# Substitutions in a minibinder against a Chitinophaga SUKH-1 protein

The target is a protein of the SMI1/KNR4 family (SUKH-1) from Chitinophaga, possibly a single domain of it. The binder is a helical minibinder of 78 residues.

Target sequence: MAAEYLYMDFLLGYKEYFGIAGACTEEEVTEIEGKLGVKFPRSYREVYLILGKHRGFRFIDDNSYKFPQYEEMRAGAEEIMSQCDIDFVLDKNMFIVGCFMENGIFYFFKLNEGDDPPVYRYEEGDREYKLTAESCSSFIQQRNWYSGYLYLKKGEDKKSEKG

Starting binder sequence: MTFEELKKDLFRILENAMERYGLSDEKRKELRRLFEELMEEAEKNEFSEEKIVGKFFRMLVKNGGLTLYQIFTVIANM

Modelled complex:
């Protein structure tokens, strides 16, 4: 039987439907945490356990889960913040979960806000960040569902345009 | 896409899902009511396309008893 997940079990259906491989083992996640000097909230740990080695799967934001890319995402967030005066600093309790340099946007949660923490969004030009999702699991779920919907609709739209 | 185009598309998905998986008449009435409530709320509050789709999927899962696999199967086969 597959392991029980408390927060991200919806990713199993997604993984199964699209035939995705690339789960981390518990030991591999602990190694990642050690390298980063953090302890993941349980919800985010589950993402790695389900598809943490998956790279470039077009239905999940590539920059959100890349195993070897965290330092690049953090540097990108700092660059986005350098464009204007802002009312906060990016400290070590803020963990970046997605960075979109082309759009000047990054997302983060705070490591000490529970097992399924709220997610915040900063957009270049703003003085401050905003709450964008009440929980990490709802953030991932909404983006995951929408990505899947768009992918499948593109296939339908292409067929409709030609027909 | 426009709000009306999105609403039409999601309604197609709802009706196809209810037919494909043989949901009871009672469940179909409930989901149609919830769908209309969602669309009214979405239009009134100007929800983003992503938020509307997310709430729609949550409705199908929570209230419709469907899995993500089932929902994607409907979309892929329309």
């Amino acid at each position: 039987m597959a392991a029980e997940y408390l927060y991200m079990d919806f990713l199993l259906g997604y993984k199964e439907y699209f035939g995705i491989a690339g789960a981390c083992t518990e030991e591999e996640v602990t190694e990642i945490e050690g390298k980063l000097g953090v302890k993941f909230p349980r919800s985010y740990r589950e993402v790695y356990l389900i598809l943490g080695k998956h790279r470039g799967f077009r239905f999940i934001d590539d920059n959100s889960y890349k195993f070897p890319q965290y330092e690049e995402m953090r540097a990108g967030a700092e660059e986005i913040m350098s464009q204007c005066d802002i009312d906060f600093v990016l400290d070590k309790n803020m963990f970046i979960v997605g960075c979109f340099m082309e759009n000047g946007i990054f997302y983060f949660f705070k490591l000490n806000e529970g097992d399924d923490p709220p997610v915040y969004r900063y957009e270049e030009g703003d003085r401050e960040y905003k709450l964008t999702a009440e929980s990490c699991s709802s953030f991932i779920q909404q983006r995951n569902w929408y990505s899947g919907y768009l992918y499948l609709k593109k296939g339908e739209d292409k067929k409709s345009e030609k027909g | 896409m426009t709000f009306e185009e999105l609403k039409k598309d999601l309604f197609r998905i709802l009706e196809n899902a209810m037919e494909r998986y043989g949901l009871s008449d009672e469940k179909r009435k409930e989901l149609r009511r919830l769908f209309e409530e969602l669309m009214e709320e979405a239009e009134k509050n100007e929800f983003s396309e992503e938020k509307i789709v997310g709430k729609f999927f949550r409705m199908l899962v929570k209230n419709g008893g469907l899995t993500l696999y089932q929902i994607f199967t409907v979309i892929a086969n329309m």

The site joins two largely helical stretches of the target. One presents Gly13, Tyr14, Glu16, Tyr17 and Phe18. The other runs from the polar Ser138, Gln141, Gln142 and Arg143, through the aromatic Trp145, Tyr146 and Tyr149, to Leu152 and Lys153. The binder faces them with helices 1, 3 and 4.

All structures and binding outcomes here are computational predictions, and none is an experimental measurement. Every substitution is in the binder, and each mutant is compared with its parent, the best design so far.

## Met1→Phe, Asp9→Asn and Glu50→Gln

This mutant is predicted to bind far worse than the starting design. In the parent, Asp9 on helix 1 hydrogen-bonds to target Tyr149 and forms a salt bridge with Lys153. Binder Glu50 rests against target Gln142, Arg143 and Tyr146, while the terminal Met1 only grazes Tyr149. Asparagine lacks the charge for a salt bridge, a plausible cost, but the mutant has no reliable modelled position in which to check this.

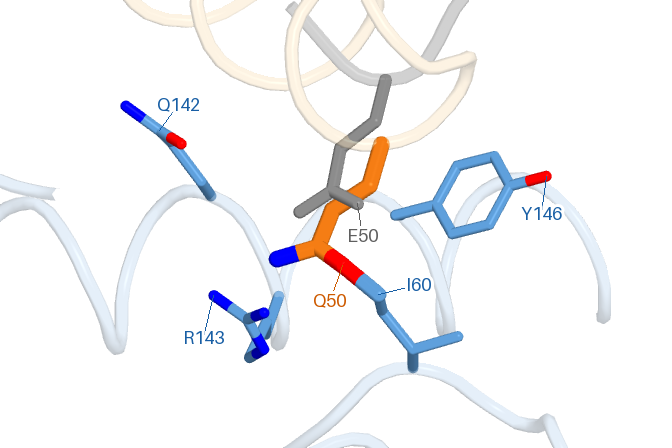
Glu50→Gln beside target Gln142, Arg143 and Tyr146, with the old side chain gray, the new one orange and target residues blue. Here and below, any dashes link polar atoms that lie close in one sampled model; a bond that most other predictions lack is treated as absent in the text.

## Glu50→Phe and Phe72→Tyr

With these two substitutions, predicted binding is about level with the parent, which stays in place. Phe50 on helix 3 meets the same target residues as the glutamate. On helix 4, Tyr72 preserves the ring's contacts with target Tyr14, Tyr17, Phe18, Gly148 and Leu152, and adds a hydrogen bond to the backbone of Asn144. That bond may only repay the cost of taking a hydroxyl out of water.

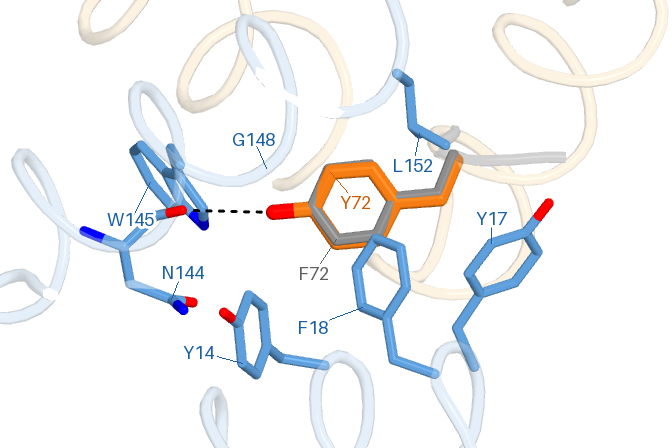
Phe72→Tyr among target Tyr14, Tyr17, Phe18, Asn144 and Leu152.

## Leu10→Phe, Lys51→Arg and Ala76→Tyr

The combination underperforms in silico. The parent's Leu10 lies against target Tyr149, its Lys51 brushes target Gln142, and its Ala76 just reaches target Tyr17 and Leu152. All the replacements are larger, so crowding is possible, though the mutant's placement is too uncertain to show it.

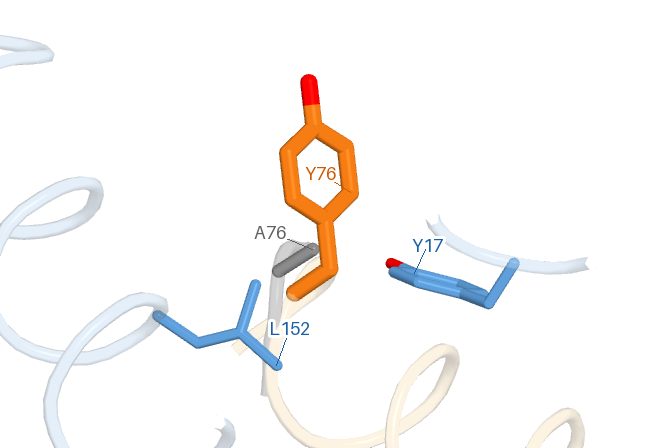
Ala76→Tyr next to target Tyr17 and Leu152.

## Glu49→Lys and Phe72→His

This pair brings a large predicted loss. The parent's Glu49 hydrogen-bonds to target Tyr146, and lysine reverses its charge and cannot accept such a bond. Histidine puts a smaller, more polar ring where binder Phe72 occupies a mostly hydrophobic pocket. Either could be responsible, and no dependable complex emerges.

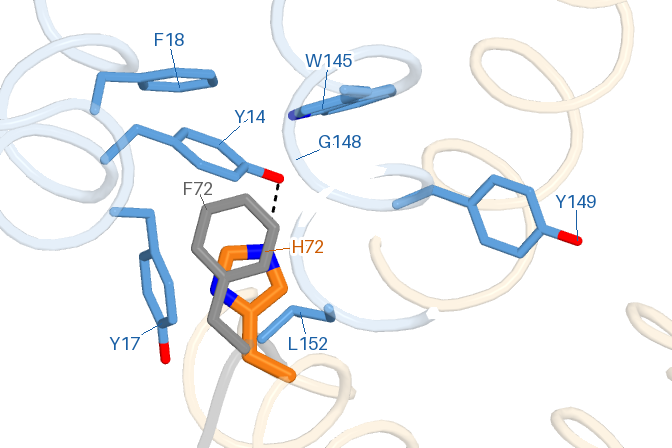
Phe72→His surrounded by target Tyr14, Tyr17, Phe18 and Leu152.

## Glu50→Leu, Phe72→Ile and Ile75→Val

Predicted binding is much worse with these three aliphatic replacements. In the parent, Phe72 and Ile75 both touch target Leu152, and Glu50 lies by target Arg143. The mutant cannot be placed with confidence, but removing the ring and shortening its neighbour probably leaves helix 4 less surface to pack with. The effect of leucine cannot be separated out.

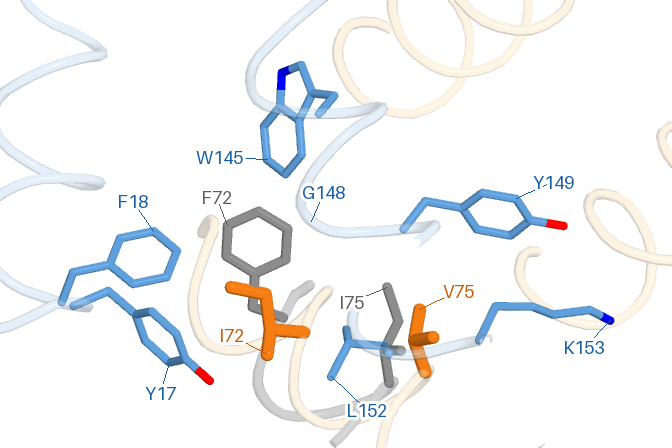
Phe72→Ile and Ile75→Val near target Tyr17, Phe18 and Leu152.

## Glu50→Met and Tyr69→Phe

This mutant is predicted to bind better and becomes the parent, carrying both substitutions forward. Binder Met50 still lies along target Gln142, Arg143 and Tyr146, and binder Phe69 still meets target Glu16 and Tyr17. Unchanged partners do not explain the gain. Both substitutions remove polar groups, which may make the same surfaces cheaper to bury.

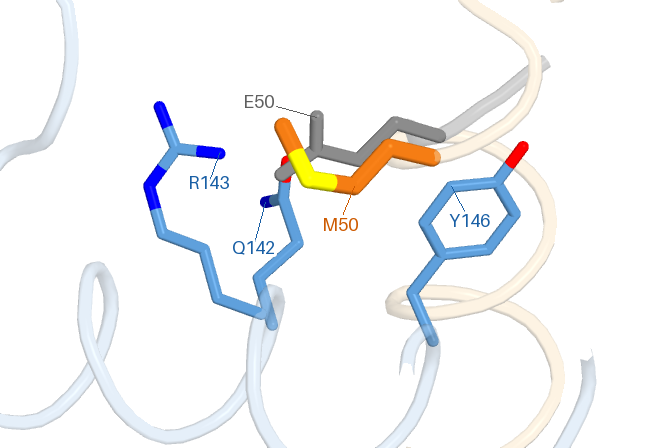
Glu50→Met alongside target Gln142, Arg143 and Tyr146.

## Asp9→Ser, Glu49→Asp and Phe72→Tyr

Together these underperform the new parent by a wide margin in silico, and their binding geometry is unresolved. Serine cannot reproduce the salt bridge from binder Asp9 to target Lys153, and aspartate may fall short of target Tyr146, which Glu49 reaches. Since Tyr72 appears earlier in a neutral mutant, suspicion falls mainly on the other two.

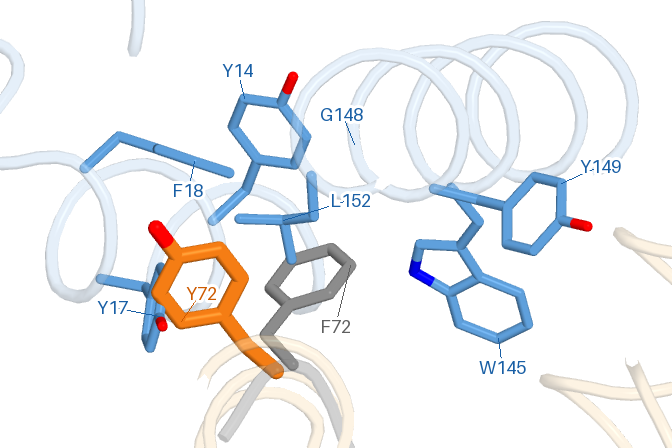
Phe72→Tyr, overlaid on the earlier design's pose, with target Tyr14, Tyr17, Phe18 and Leu152.

## Arg12→Lys, Phe57→Tyr and Phe72→His

A large predicted loss follows from this set. In the parent, Arg12 sits near the like charge of target Lys153, and Phe57 leans on target Trp145. Lysine keeps the charge, whereas the other substitutions add polarity at aromatic contacts. His72 again accompanies a poorly defined complex, which suggests, without proving, that it suits the pocket badly.

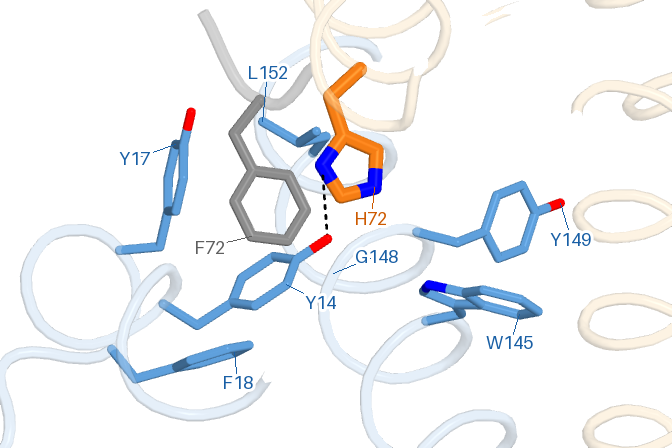
Phe72→His amid target Tyr14, Tyr17, Phe18, Trp145 and Leu152.

## Glu36→Asp, Glu49→Asn and Gly54→His

This trio far outperforms the parent in silico, and all three substitutions are kept. Gly54 on binder helix 3 has no side chain and scarcely reaches target Trp145. Histidine extends across the gap, packing against target Gln141, Gln142 and Trp145 and hydrogen-bonding to Gln141.

Binder Asn49 still touches target Tyr146 but loses the hydrogen bond, and position 36 on helix 2 has no lasting target contact before or after. Filling the space at position 54 is therefore the likeliest source of the gain, although it is not tested alone.

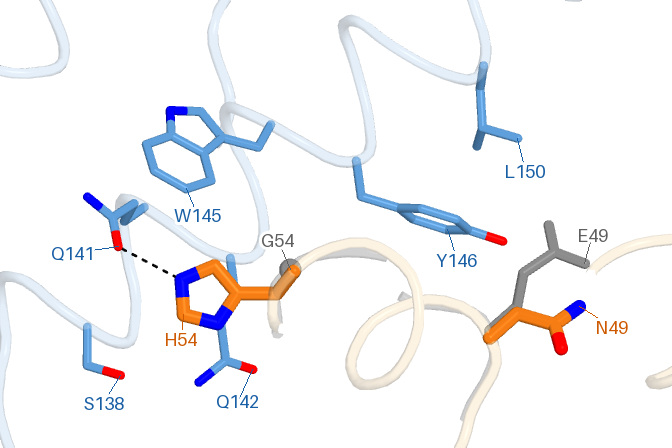
Gly54→His and Glu49→Asn facing target Gln141, Gln142, Trp145 and Tyr146.

## His54→Ile, Arg58→Met and Phe72→Met

The mutant is predicted to bind much worse, with no trustworthy arrangement on the target. The parent's His54 and Arg58 both hydrogen-bond to target Gln141 while covering Trp145. Isoleucine and methionine offer hydrophobic surface but probably leave the glutamine without those partners. Loss of the ring at binder position 72 may add to the cost.

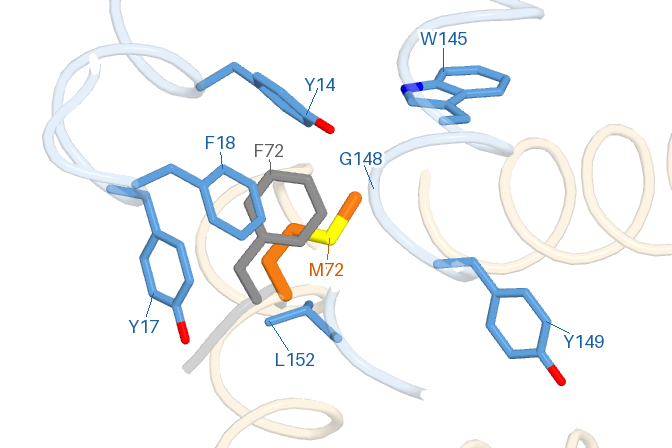
Phe72→Met with target Tyr14, Tyr17, Phe18 and Leu152.

## Asp9→Glu and Leu10→His

These neighbouring substitutions on helix 1 give a large predicted loss. Both parent residues contact target Tyr149, Asp9 by a hydrogen bond and Leu10 by nonpolar packing. Glutamate keeps the charge that pairs with target Lys153 but carries it farther out, and histidine makes the packing surface polar. Either may disturb the fit, though the modelled complex is too uncertain to say.

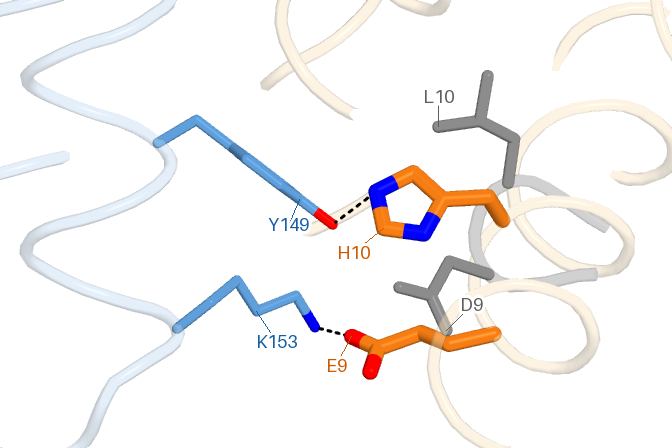
Asp9→Glu and Leu10→His beside target Tyr149 and Lys153.

## Met50→Ile and Phe72→Met

In silico, this pair underperforms heavily. Binder Ile50 retains target Gln142 and Tyr146 but no longer reaches Arg143. Binder Met72 keeps most of the pocket contacts and gains a backbone hydrogen bond to target Tyr17, yet loses Gly148. Elsewhere, the hydrogen bond from binder Arg58 to target Gln141 disappears. A flexible chain may fill the pocket less well than a flat ring, but the branched isoleucine could also be at fault.

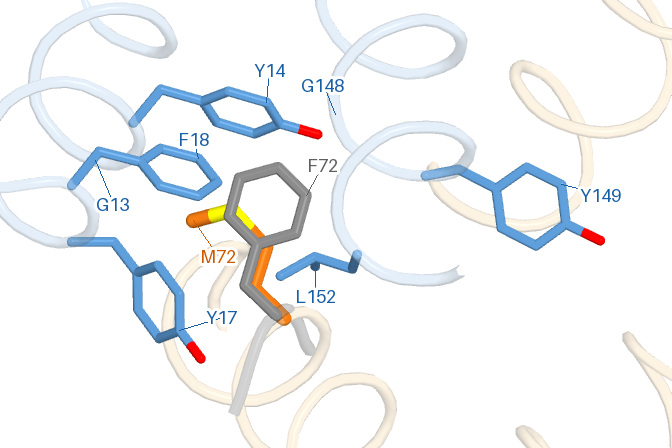
Phe72→Met among target Tyr14, Tyr17, Phe18, Gly148 and Leu152.

## Asn49→Glu, Met50→Glu and His54→Gly

Restoring these three starting residues produces a large predicted loss. Binder Glu49 regains its hydrogen bond to target Tyr146, and Glu50 keeps the partners of methionine. Glycine, however, gives up target Gln141 and Gln142 and hardly meets Trp145. The recovered bond does not compensate, which supports the inference that a side chain at position 54 matters.

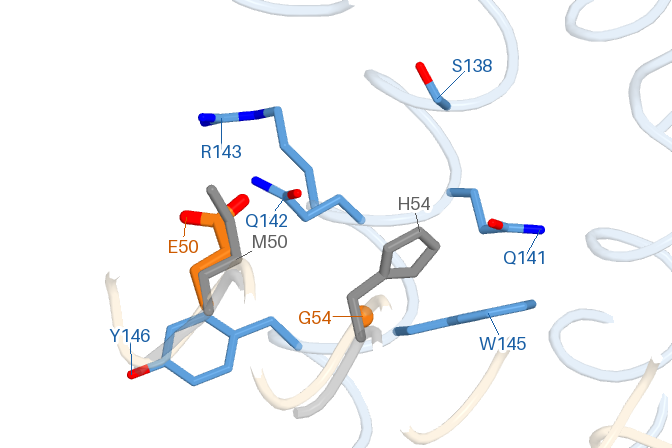
Met50→Glu and His54→Gly opposite target Gln141, Gln142, Arg143, Trp145 and Tyr146.

## Asp9→Tyr and Arg12→Ala

This double mutant is predicted to bind far worse and has no well-defined position on the target. The parent's Asp9 pairs with target Lys153, and its Arg12 with target Glu156. Neither replacement can form a salt bridge, and tyrosine needs much more room. Every replacement tried for Asp9 accompanies a large loss, hinting that both its charge and its length count, although other substitutions are always present.

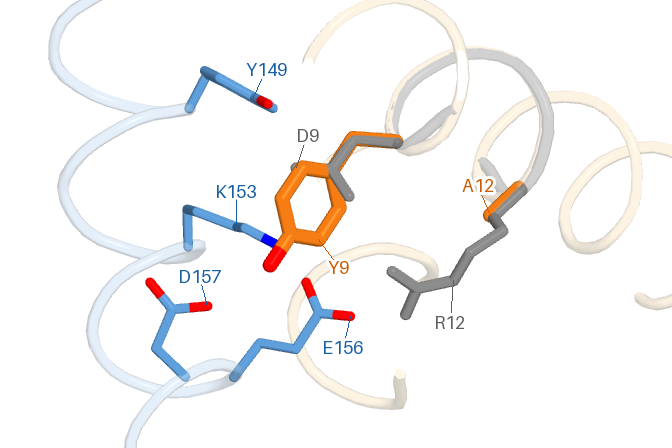
Asp9→Tyr and Arg12→Ala, overlaid on the earlier design's pose, with target Tyr149, Lys153 and Glu156.

## Asn49→Gln, His54→Gln and Leu68→Val

The result is a predicted gain, and all three substitutions pass into the parent. Binder Gln49, longer than asparagine, recovers the hydrogen bond to target Tyr146. Binder Gln54 keeps the packing of histidine and hydrogen-bonds to target Gln141, Gln142 and Ser138, including the serine's backbone. A flexible amide, able to donate and accept at once, seems well matched to this polar patch.

On helix 4, Val68 stays against target Trp145 while exchanging Tyr14 for Gly13. How the gain divides among the substitutions is unknown.

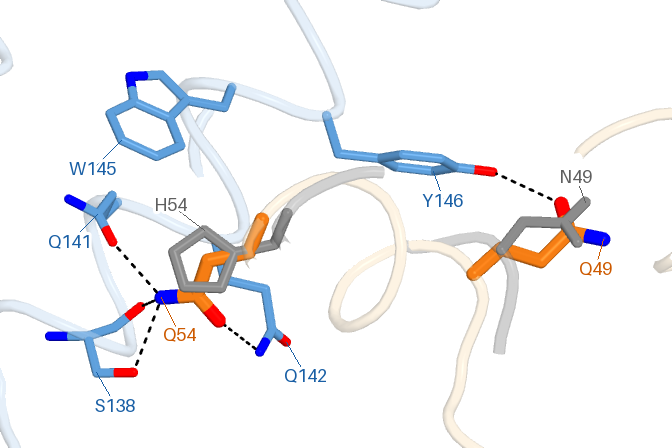
His54→Gln and Asn49→Gln with target Ser138, Gln141, Gln142, Trp145 and Tyr146.

## Arg12→Tyr, Gln49→Val and Val53→Ile

This mutant falls far behind the parent in predicted binding. Binder Val49 touches target Tyr146 without the hydrogen bond, and position 12 has no persistent contact in either design. The larger Ile53 adds target Trp145 to its contacts with Tyr146 and Tyr149.

Other packing shifts too. Binder Phe57, Val68 and Ile71 gain target Tyr149, Phe10 and Trp145, respectively, but binder Leu6 and Leu10 lose Tyr149, and Arg58 loses Trp145. Extra bulk at position 53 may tilt the binder, so that new contacts come at the expense of more useful ones.

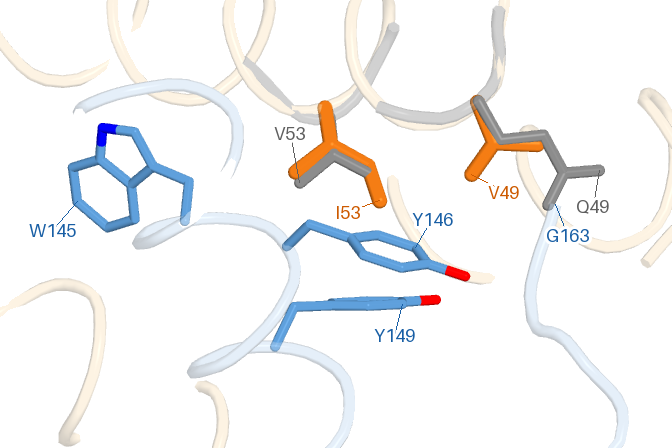
Val53→Ile and Gln49→Val near target Trp145, Tyr146 and Tyr149.

## The resulting design

The best design overall carries Glu36→Asp, Glu49→Gln, Glu50→Met, Gly54→Gln, Leu68→Val and Tyr69→Phe. It is predicted to bind far better than the start, and its interface is modelled with confidence.

Final binder sequence: MTFEELKKDLFRILENAMERYGLSDEKRKELRRLFDELMEEAEKNEFSQMKIVQKFFRMLVKNGGLTVFQIFTVIANM

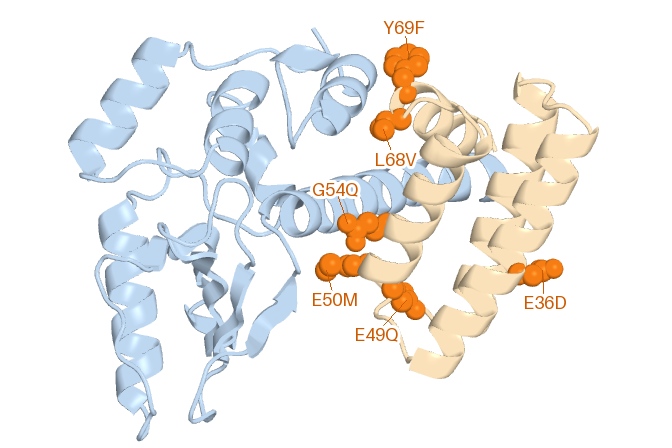
The whole final complex, with the target pale blue, the binder pale orange and side chains that differ from the start as orange spheres.

## What this target wants from a binder

Because substitutions always come in groups, preferences at single positions are inferences. On binder helix 1, the predictions favor Asp9 for pairing with target Lys153 and Tyr149, with aliphatic side chains at positions 6, 10 and 13 around that tyrosine.

On helix 3, they favor a side chain at position 54 that both packs and hydrogen-bonds near target Gln141, such as histidine or, in the best design, glutamine. Binder Gln49, Met50 and Val53 cover target Tyr146, while binder Phe57 and Arg58 cover target Trp145, with the arginine also bonding to Gln141.

On helix 4, they favor Phe72 in the pocket formed by target Tyr14, Tyr17, Phe18, Gly148 and Leu152, with tyrosine apparently tolerated. The binder's nonpolar Val68, Phe69, Ile75 and Ala76 surround it.

The predictions argue against replacing Asp9, putting histidine or a nonaromatic residue at position 72, and stripping hydrogen-bonding groups from positions 54 and 58. Added bulk at positions 10, 53 and 76 also calls for caution.